The surface this nanobody covers on Abl interactor 1 is helical, with tyrosines and small nonpolar side chains lying among polar and charged ones. All structures and effects on binding described here come from a computational model's assessment of the interface, and none is measured.

The target sequence is: MAELQMLLDEEIPAGKRALVESYQNLTRVADYCENNYVQAEDKRKALEETKAYTTQSLASVAYQINALANNVLQLLDIQASIYFSTQTSSQ

The starting binder is: QVQLVESGGGLVQAGGSLRLACIASGRTSSLKATAWFRQAPGKEREFVAAITLIFGFTYYGESVKGRFTISRDNAKNTVYLQMNRLKPEDTAVYFCAAALSVTLELSRPEEYDFWGQGTQVTVSS

Predicted complex (target, then binder):
Amino acid sequence: MAELQMLLDEEIPAGKRALVESYQNLTRVADYCENNYVQAEDKRKALEETKAYTTQSLASVAYQINALANNVLQLLDIQASIYFSTQTSSQ
Amino acid sequence: QVQLVESGGGLVQAGGSLRLACIASGRTSSLKATAWFRQAPGKEREFVAAITLIFGFTYYGESVKGRFTISRDNAKNTVYLQMNRLKPEDTAVYFCAAALSVTLELSRPEEYDFWGQGTQVTVSS
Repeated sequence: MAELQMLLDEEIPAGKRALVESYQNLTRVADYCENNYVQAEDKRKALEETKAYTTQSLASVAYQINALANNVLQLLDIQASIYFSTQTSSQ
Repeated sequence: QVQLVESGGGLVQAGGSLRLACIASGRTSSLKATAWFRQAPGKEREFVAAITLIFGFTYYGESVKGRFTISRDNAKNTVYLQMNRLKPEDTAVYFCAAALSVTLELSRPEEYDFWGQGTQVTVSS
């Protein structure tokens, strides 16, 4: 029961917030990279920085999706255990 | 020109914690990333952690992942390394490094343009 409460009250909400922040960061990264490229004296270096920021931003989103999915799978496992426990006791 | 000064090193018992700081001065507005490397006597320099300064993306070496946290305070031109659950294997001189550009190779020392003098961290058993 403590594990279920931790997932519902802390871990899943934190994962949702992290995913939203990662999404919002994609927009800010895109705007930064566009302006940086337009303003750059060395367009080739600006493109290399764009590649790095884009790659890291997408990796961050993928990581947050995976972490949240693992928390949801853990929640489903706990709910299955509660169901079987209540089935046993309600004889 | 950019100068980097590390602080927060010292002696700590195994299982303990330390917080290192890397304070940048000079023309700091051009810095794009800061990293920590460490070197124990007789060993090669090892990547510990890096952070990009504009967006705060973080990278960690496998030996410290889950125990160390890198963070930044851009208003103070300071990057921190919070080191938890320290082990004797963490004993080393810790160096702060800073880069003028962000690449996918931030774990490589050759990507960094400025280096601090280092701070000793000693973890006793």

Numbering runs sequentially along each chain and follows no antibody scheme. At the start, the binder's CDR2 loop lies against target R28, V29, Y32, Y53, Q56 and S57, CDR3 meets target A52, Y53 and T55, and K32 in CDR1 forms a salt bridge with target E49. Every substitution is made in the best binder so far, called the reference.

In CDR3, T103 grazes target A52 and L104 rests on target A52 and T55. Do T103H and L104Q together make the binder bind better? No, predicted binding is worse. The model finds no reliable placement for this variant, so contacts cannot show which substitution is responsible.

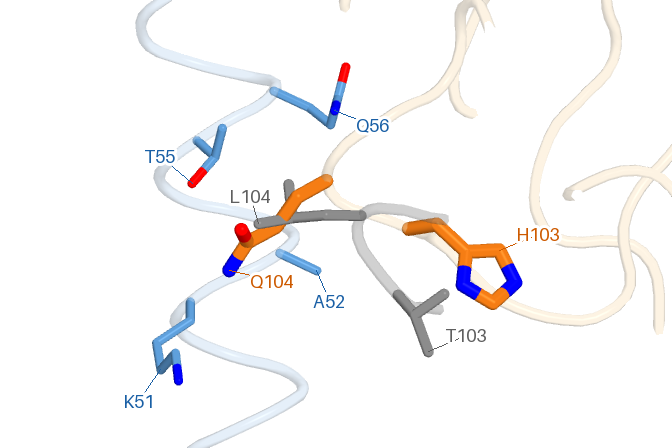
T103H and L104Q are shown near target K51, A52, T55 and Q56, with old side chains gray, new ones orange and target residues blue. In every panel, a dashed line is a polar contact in that particular model; the discussion ignores those that don't recur across predictions.

In CDR2, F55 touches target R28, V29, Y32 and Y53, while F57 touches target V29, Y53, Q56 and S57. Which binds more tightly, the variant with F55I and F57Y or the reference? The reference is predicted to. The variant has no dependable pose. Losing one ring or adding a hydroxyl to the other could disturb the packing around target V29.

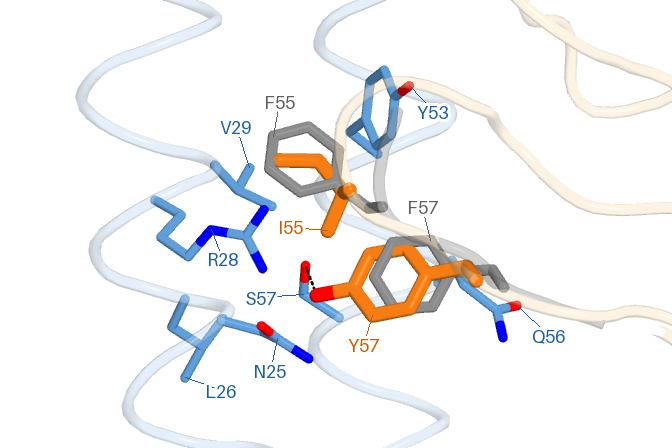
F55I and F57Y are shown among target residues including R28, V29, Y53 and S57.

Also in CDR2, I54 leans on target Y32 and Y59 hydrogen-bonds to target Q56. Does I54V with Y59F improve, impair or maintain binding? It likely impairs it, by the model's estimate. No clear pose emerges. Phenylalanine lacks tyrosine's hydroxyl and valine is shorter than isoleucine, and either loss might matter.

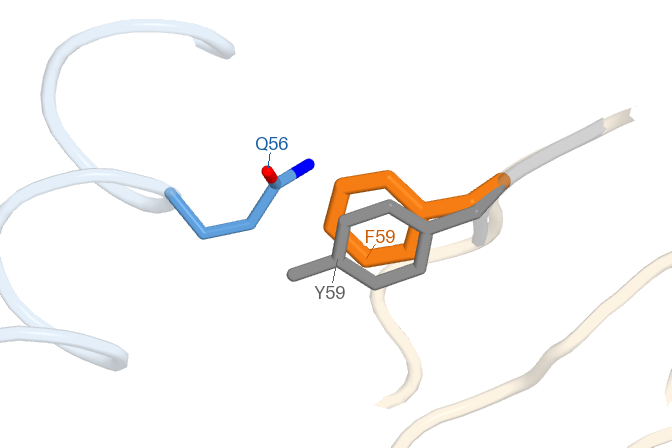
Y59F is shown beside target Q56, with the variant laid onto the earlier design's pose.

Binder F57 spans target V29, Y53, Q56 and S57. Does F57V alone strengthen binding? No, computed binding falls. The variant cannot be placed with confidence, plausibly because a small branched side chain cannot cover the surface that the ring does.

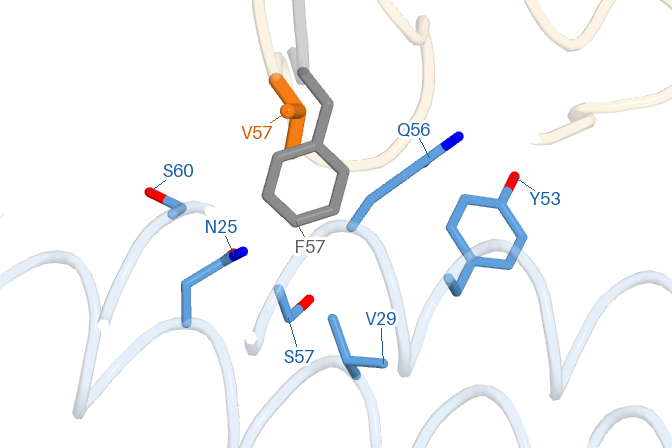
F57V is shown with target N25, V29, Y53, Q56, S57 and S60.

Binder I54 contacts target Y32, and binder T103 only brushes target A52. Which holds the target more tightly, the variant with I54M and T103S or the reference? The model favors the reference. Both substitutions remove branching next to the backbone, which might loosen the loops, but there is no trustworthy pose to check this against.

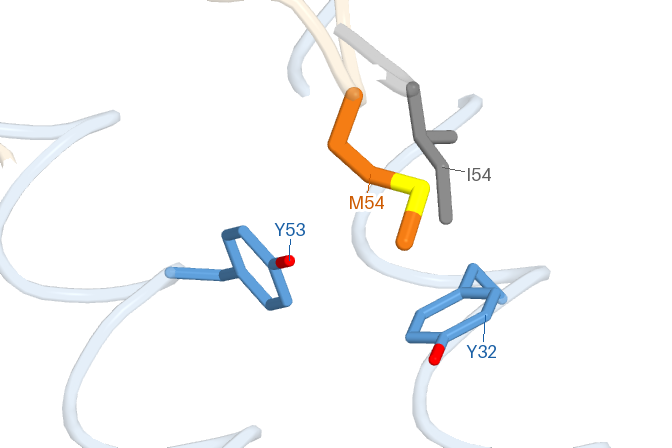
I54M is shown near target Y32 and Y53.

In CDR2, T52 has no steady contact with the target, while Y59 lies against target Q56 and hydrogen-bonds to it. Does T52L with Y59N raise, lower or preserve binding? Predicted binding rises greatly, and this variant becomes the reference. L52 now presses on target Y53, and N59 hydrogen-bonds to both the side chain and the backbone of target Q56. The backbone of binder F55 gains a hydrogen bond to target N25, and binder F57 leaves target Y53 and Q56 for S22 and N25. A nonpolar leucine and a shorter polar residue seem to let the loop reseat, though neither can be credited alone.

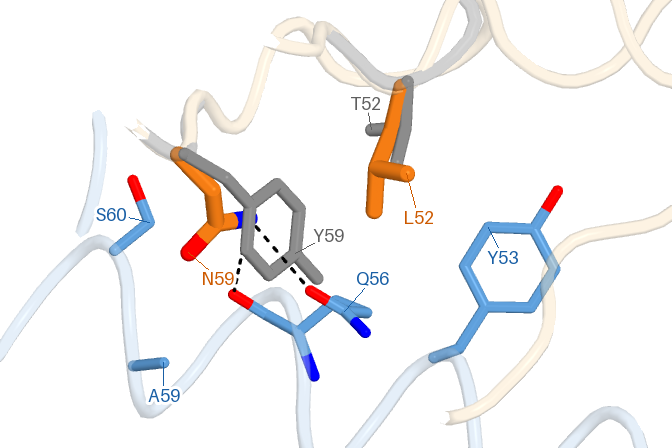
T52L and Y59N are shown with target Y53, Q56, A59 and S60, with the earlier binder laid onto the variant's pose.

Binder F57 now sits among target S22, N25, L26, V29, S57 and S60, and E105 in CDR3 just reaches target Q56. Do F57Y and E105F make binding better? No, it is predicted to be far worse. The model settles on no convincing pose. The ring's site may have no room for a hydroxyl, although E105F could also contribute.

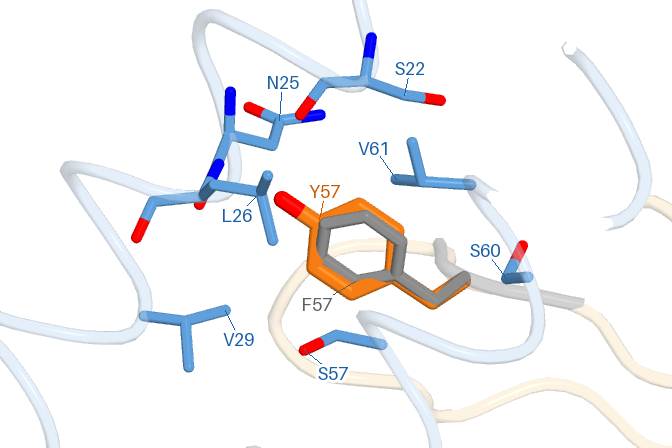
F57Y is shown among target S22, N25, L26, V29, S57, S60 and V61, with the variant laid onto the earlier design's pose.

Binder E105 makes only that glancing contact with target Q56. Which binds more tightly, the E105Y variant or the reference? The reference does in the model. Y105 finds no lasting partner, and the backbones of binder T103 and L104 lose their hydrogen bonds to target Q56. This suggests that a residue with little contact of its own can still help shape the loop.

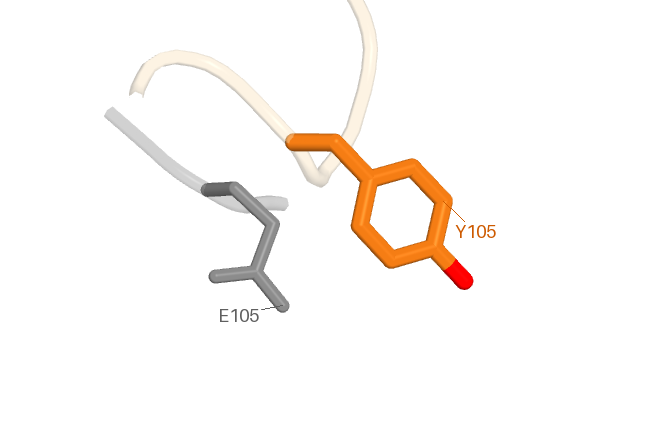
E105Y is shown with no target residue close enough to be drawn.

S101 in CDR3 has no consistent contact with the target. Does S101E improve, impair or maintain binding? It is predicted to improve it, and the substitution is carried forward. E101 forms a salt bridge with target K45, presumably because glutamate supplies the reach and negative charge that serine lacks.

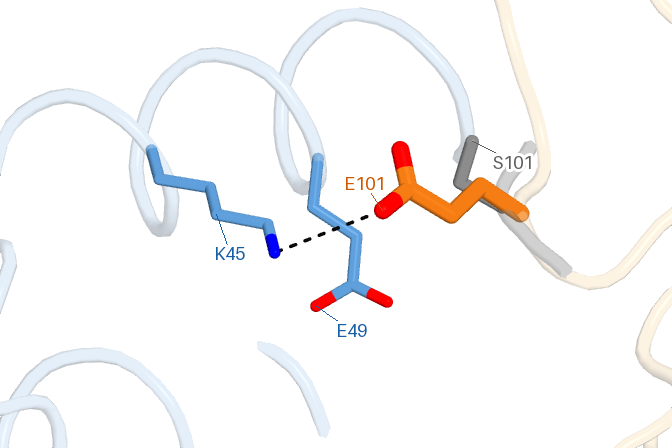
S101E is shown near target K45 and E49.

Binder F57 nestles among target residues including L26, V29 and V61, while L106 in CDR3 rests on target Q56. Do F57W and L106K tighten binding? No, modelled binding drops sharply. No reliable pose is found. Tryptophan may be too bulky, or lysine may be a poor replacement for leucine's packing, and this trial cannot separate the two.

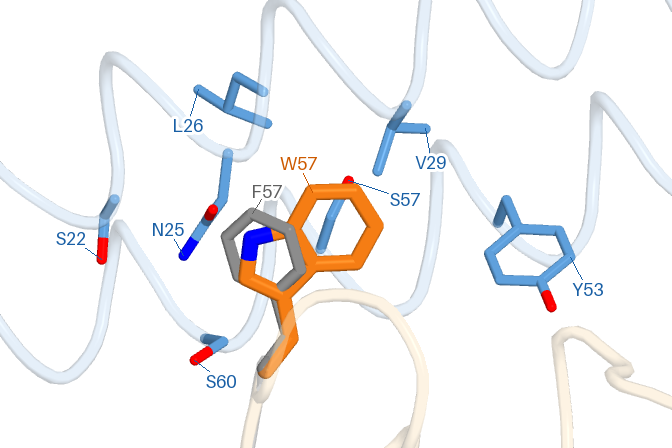
F57W is shown with target S22, N25, L26, V29, Y53, S57 and S60, with the variant laid onto the earlier design's pose.

V102 in CDR3 fits against target A52 and Y53. Which is the tighter binder, the V102Y variant or the reference? The reference is, by a wide predicted margin. The variant's placement is uncertain, but a large ring probably overcrowds a space suited to valine.

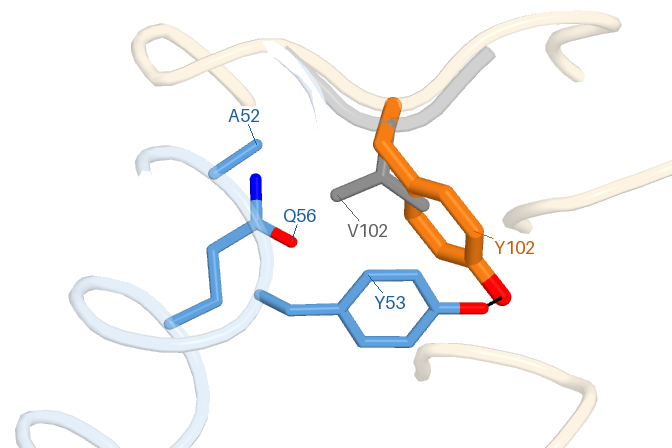
V102Y is shown beside target A52, Y53 and Q56.

Binder L104 lies along target K51, A52 and T55, and its backbone hydrogen-bonds to target Q56. Does L104E help binding, hurt it or leave it unchanged? It is expected to help, and the variant becomes the reference. E104 keeps those contacts and adds a hydrogen bond to target T55, while binder N59 gains one to the backbone of target S60. These gains apparently outweigh the nearby negative charge of target E48 and the loss of the salt bridge from binder E101 to target K45.

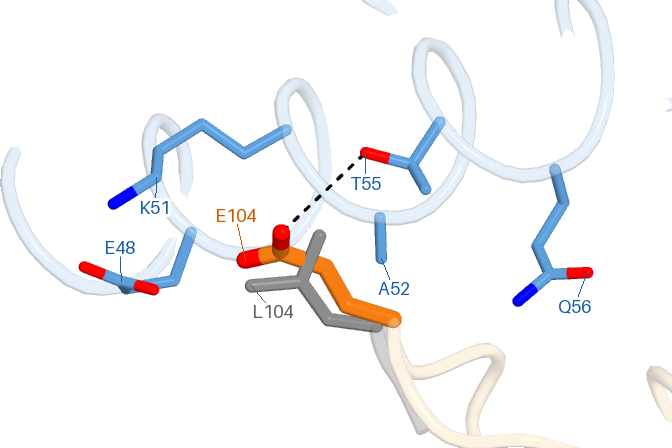
L104E is shown with target E48, K51, A52, T55 and Q56.

T58 in CDR2 hydrogen-bonds to target S60 through its backbone. Does T58K make binding better? No, predicted binding stays about the same, and the reference is kept. K58 makes the same bond, which needs no particular side chain. The salt bridge from binder E101 to target K45 returns without a clear net benefit.

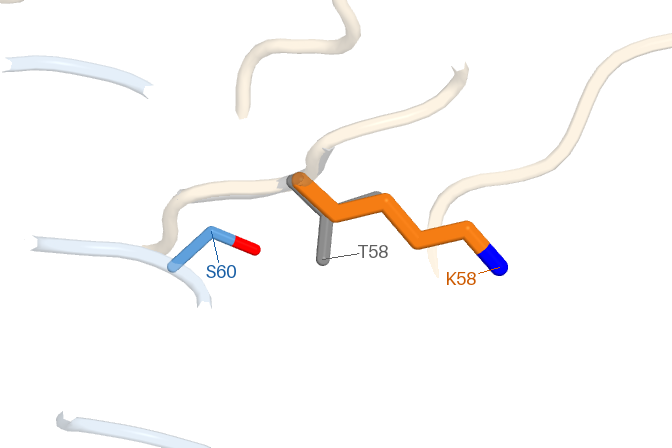
T58K is shown beside target S60.

The ring of binder F57 contacts target S22, N25, L26, V29, S57 and S60. Which binds more tightly, the F57L variant or the reference? The prediction strongly favors the reference. L57 reaches only target N25 and S57, and binder N59 loses its bond to the backbone of target Q56, although binder E101 regains its salt bridge. Being nonpolar seems insufficient here without the ring's size and flat shape.

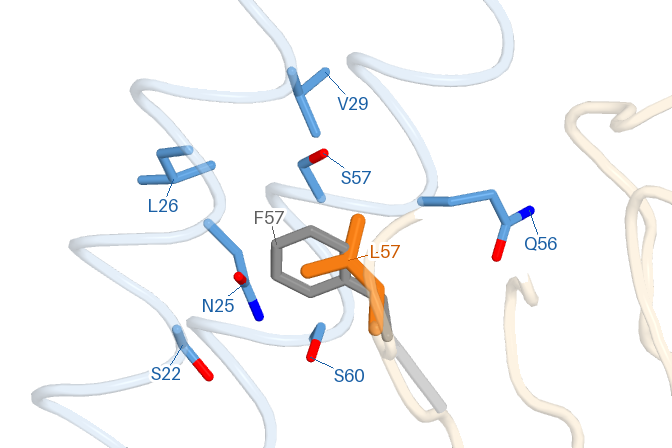
F57L is shown among target S22, N25, L26, V29, Q56, S57 and S60.

Binder I54 now only skims target R28, and binder T58 bonds to target S60 through its backbone. Does I54K with T58A improve, impair or maintain binding? Computed binding improves, and both substitutions are kept. K54 has no steady partner, and A58 retains the backbone bond. Binder N59 gains packing against target A59, and binder E104 is no longer close to target E48. The benefit may be indirect, since the substituted residues' own contacts do not explain it.

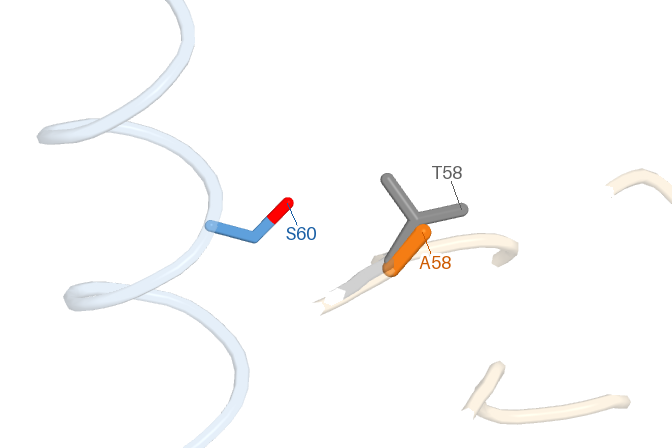
T58A is shown beside target S60.

Binder F57 fills its site around target L26, V29 and V61, while the side chain of binder E104 hydrogen-bonds to target T55. Do F57I and E104V strengthen binding? No, it is predicted to weaken greatly. I57 touches only target Q56 and S57. V104 keeps its packing and backbone bond but cannot hydrogen-bond to target T55. Both losses may count, and a new contact between binder K54 and target Y32 does not make up for them.

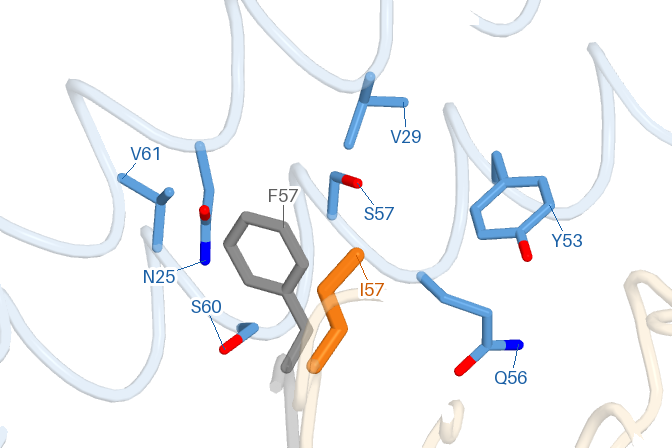
F57I is shown among target residues including N25, V29, Q56, S57 and V61.

Binder F57 occupies that same site, and binder N59 hydrogen-bonds to target Q56 and S60. Which binds better, the variant with F57D and N59S or the reference? The reference is predicted to bind far better. D57 hydrogen-bonds to target N25 and touches target S57 and S60, but leaves the nonpolar residues. S59 hardly reaches target Q56, and binder A58 loses its bond to target S60, though binder K54 picks up target Y32. The likely costs are lost ring packing and a broken hydrogen-bond network.

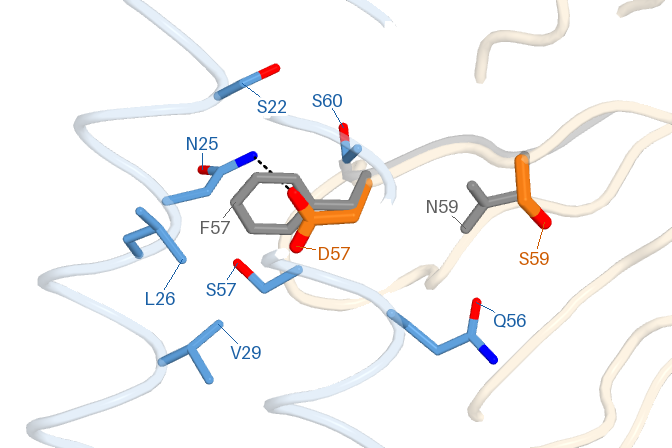
F57D and N59S are shown with target S22, N25, L26, V29, Q56, S57 and S60.

Binder F55 covers target R28, V29, Y32 and Y53 and bonds to target N25 through its backbone, while binder F57 reaches target L26, V29 and V61, among others. Does F55M with F57L raise, lower or preserve binding? It lowers predicted binding steeply. M55 keeps the packing partners but loses the backbone bond, and L57 meets only target N25, Q56, S57 and S60. Binder L52 also loses target Q56, and binder E104 loses target K51. Since F57L alone causes a large predicted loss, it may account for much of this one.

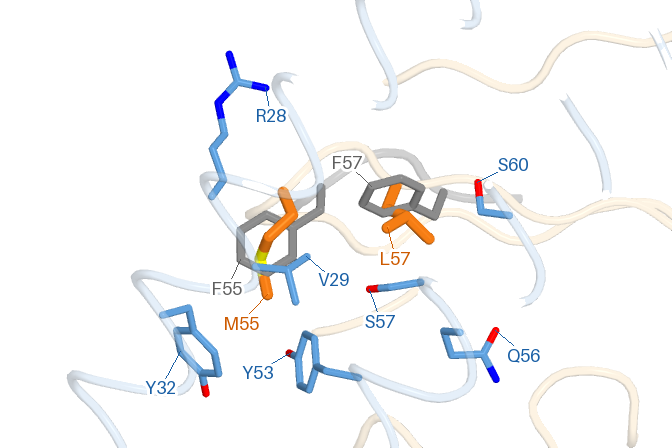
F55M and F57L are shown with target R28, V29, Y32, Y53, Q56, S57 and S60.

The best design overall carries T52L, I54K, T58A, Y59N, S101E and L104E. Its interface is modelled with confidence, and it is predicted to bind far better than the starting binder.

Its sequence is: QVQLVESGGGLVQAGGSLRLACIASGRTSSLKATAWFRQAPGKEREFVAAILLKFGFANYGESVKGRFTISRDNAKNTVYLQMNRLKPEDTAVYFCAAALEVTEELSRPEEYDFWGQGTQVTVSS

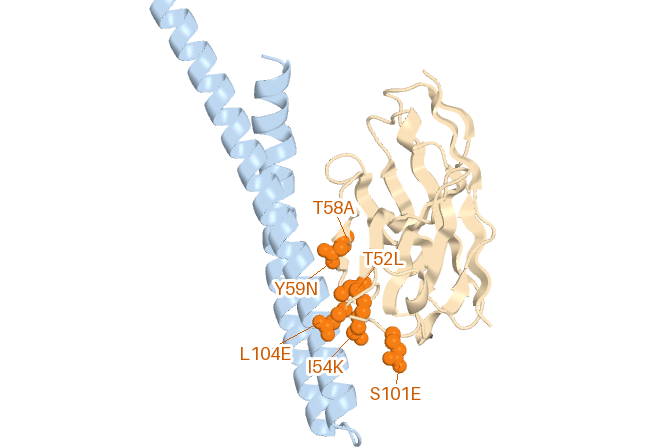
The whole final complex is shown with the target pale blue, the binder pale orange and the side chains that differ from the start as orange spheres.

Against this target, the predictions favor a binder anchored by two CDR2 phenylalanines. F55 covers target R28, V29, Y32 and Y53, and F57 fits among target S22, N25, L26, V29, S57, S60 and V61. They also favor pairing a leucine at binder position 52, against target Y53, with an asparagine at 59. Target Q56 is the polar hub, hydrogen-bonding to binder N59 and to the backbones of binder T103 and E104.

In CDR3, the preferred residues are a compact valine at 102, a glutamate at 104 that both packs and hydrogen-bonds, and a glutamate at 101, although its salt bridge is absent from the final model. At the edges, binder K32 pairs with target E49, and framework residues Y60, K65 and G66 meet target Y63, though no trial tests these positions. The predictions argue against tyrosine at binder positions 102 and 105, against changes that disturb the bonds to target Q56, and most consistently against replacing F57.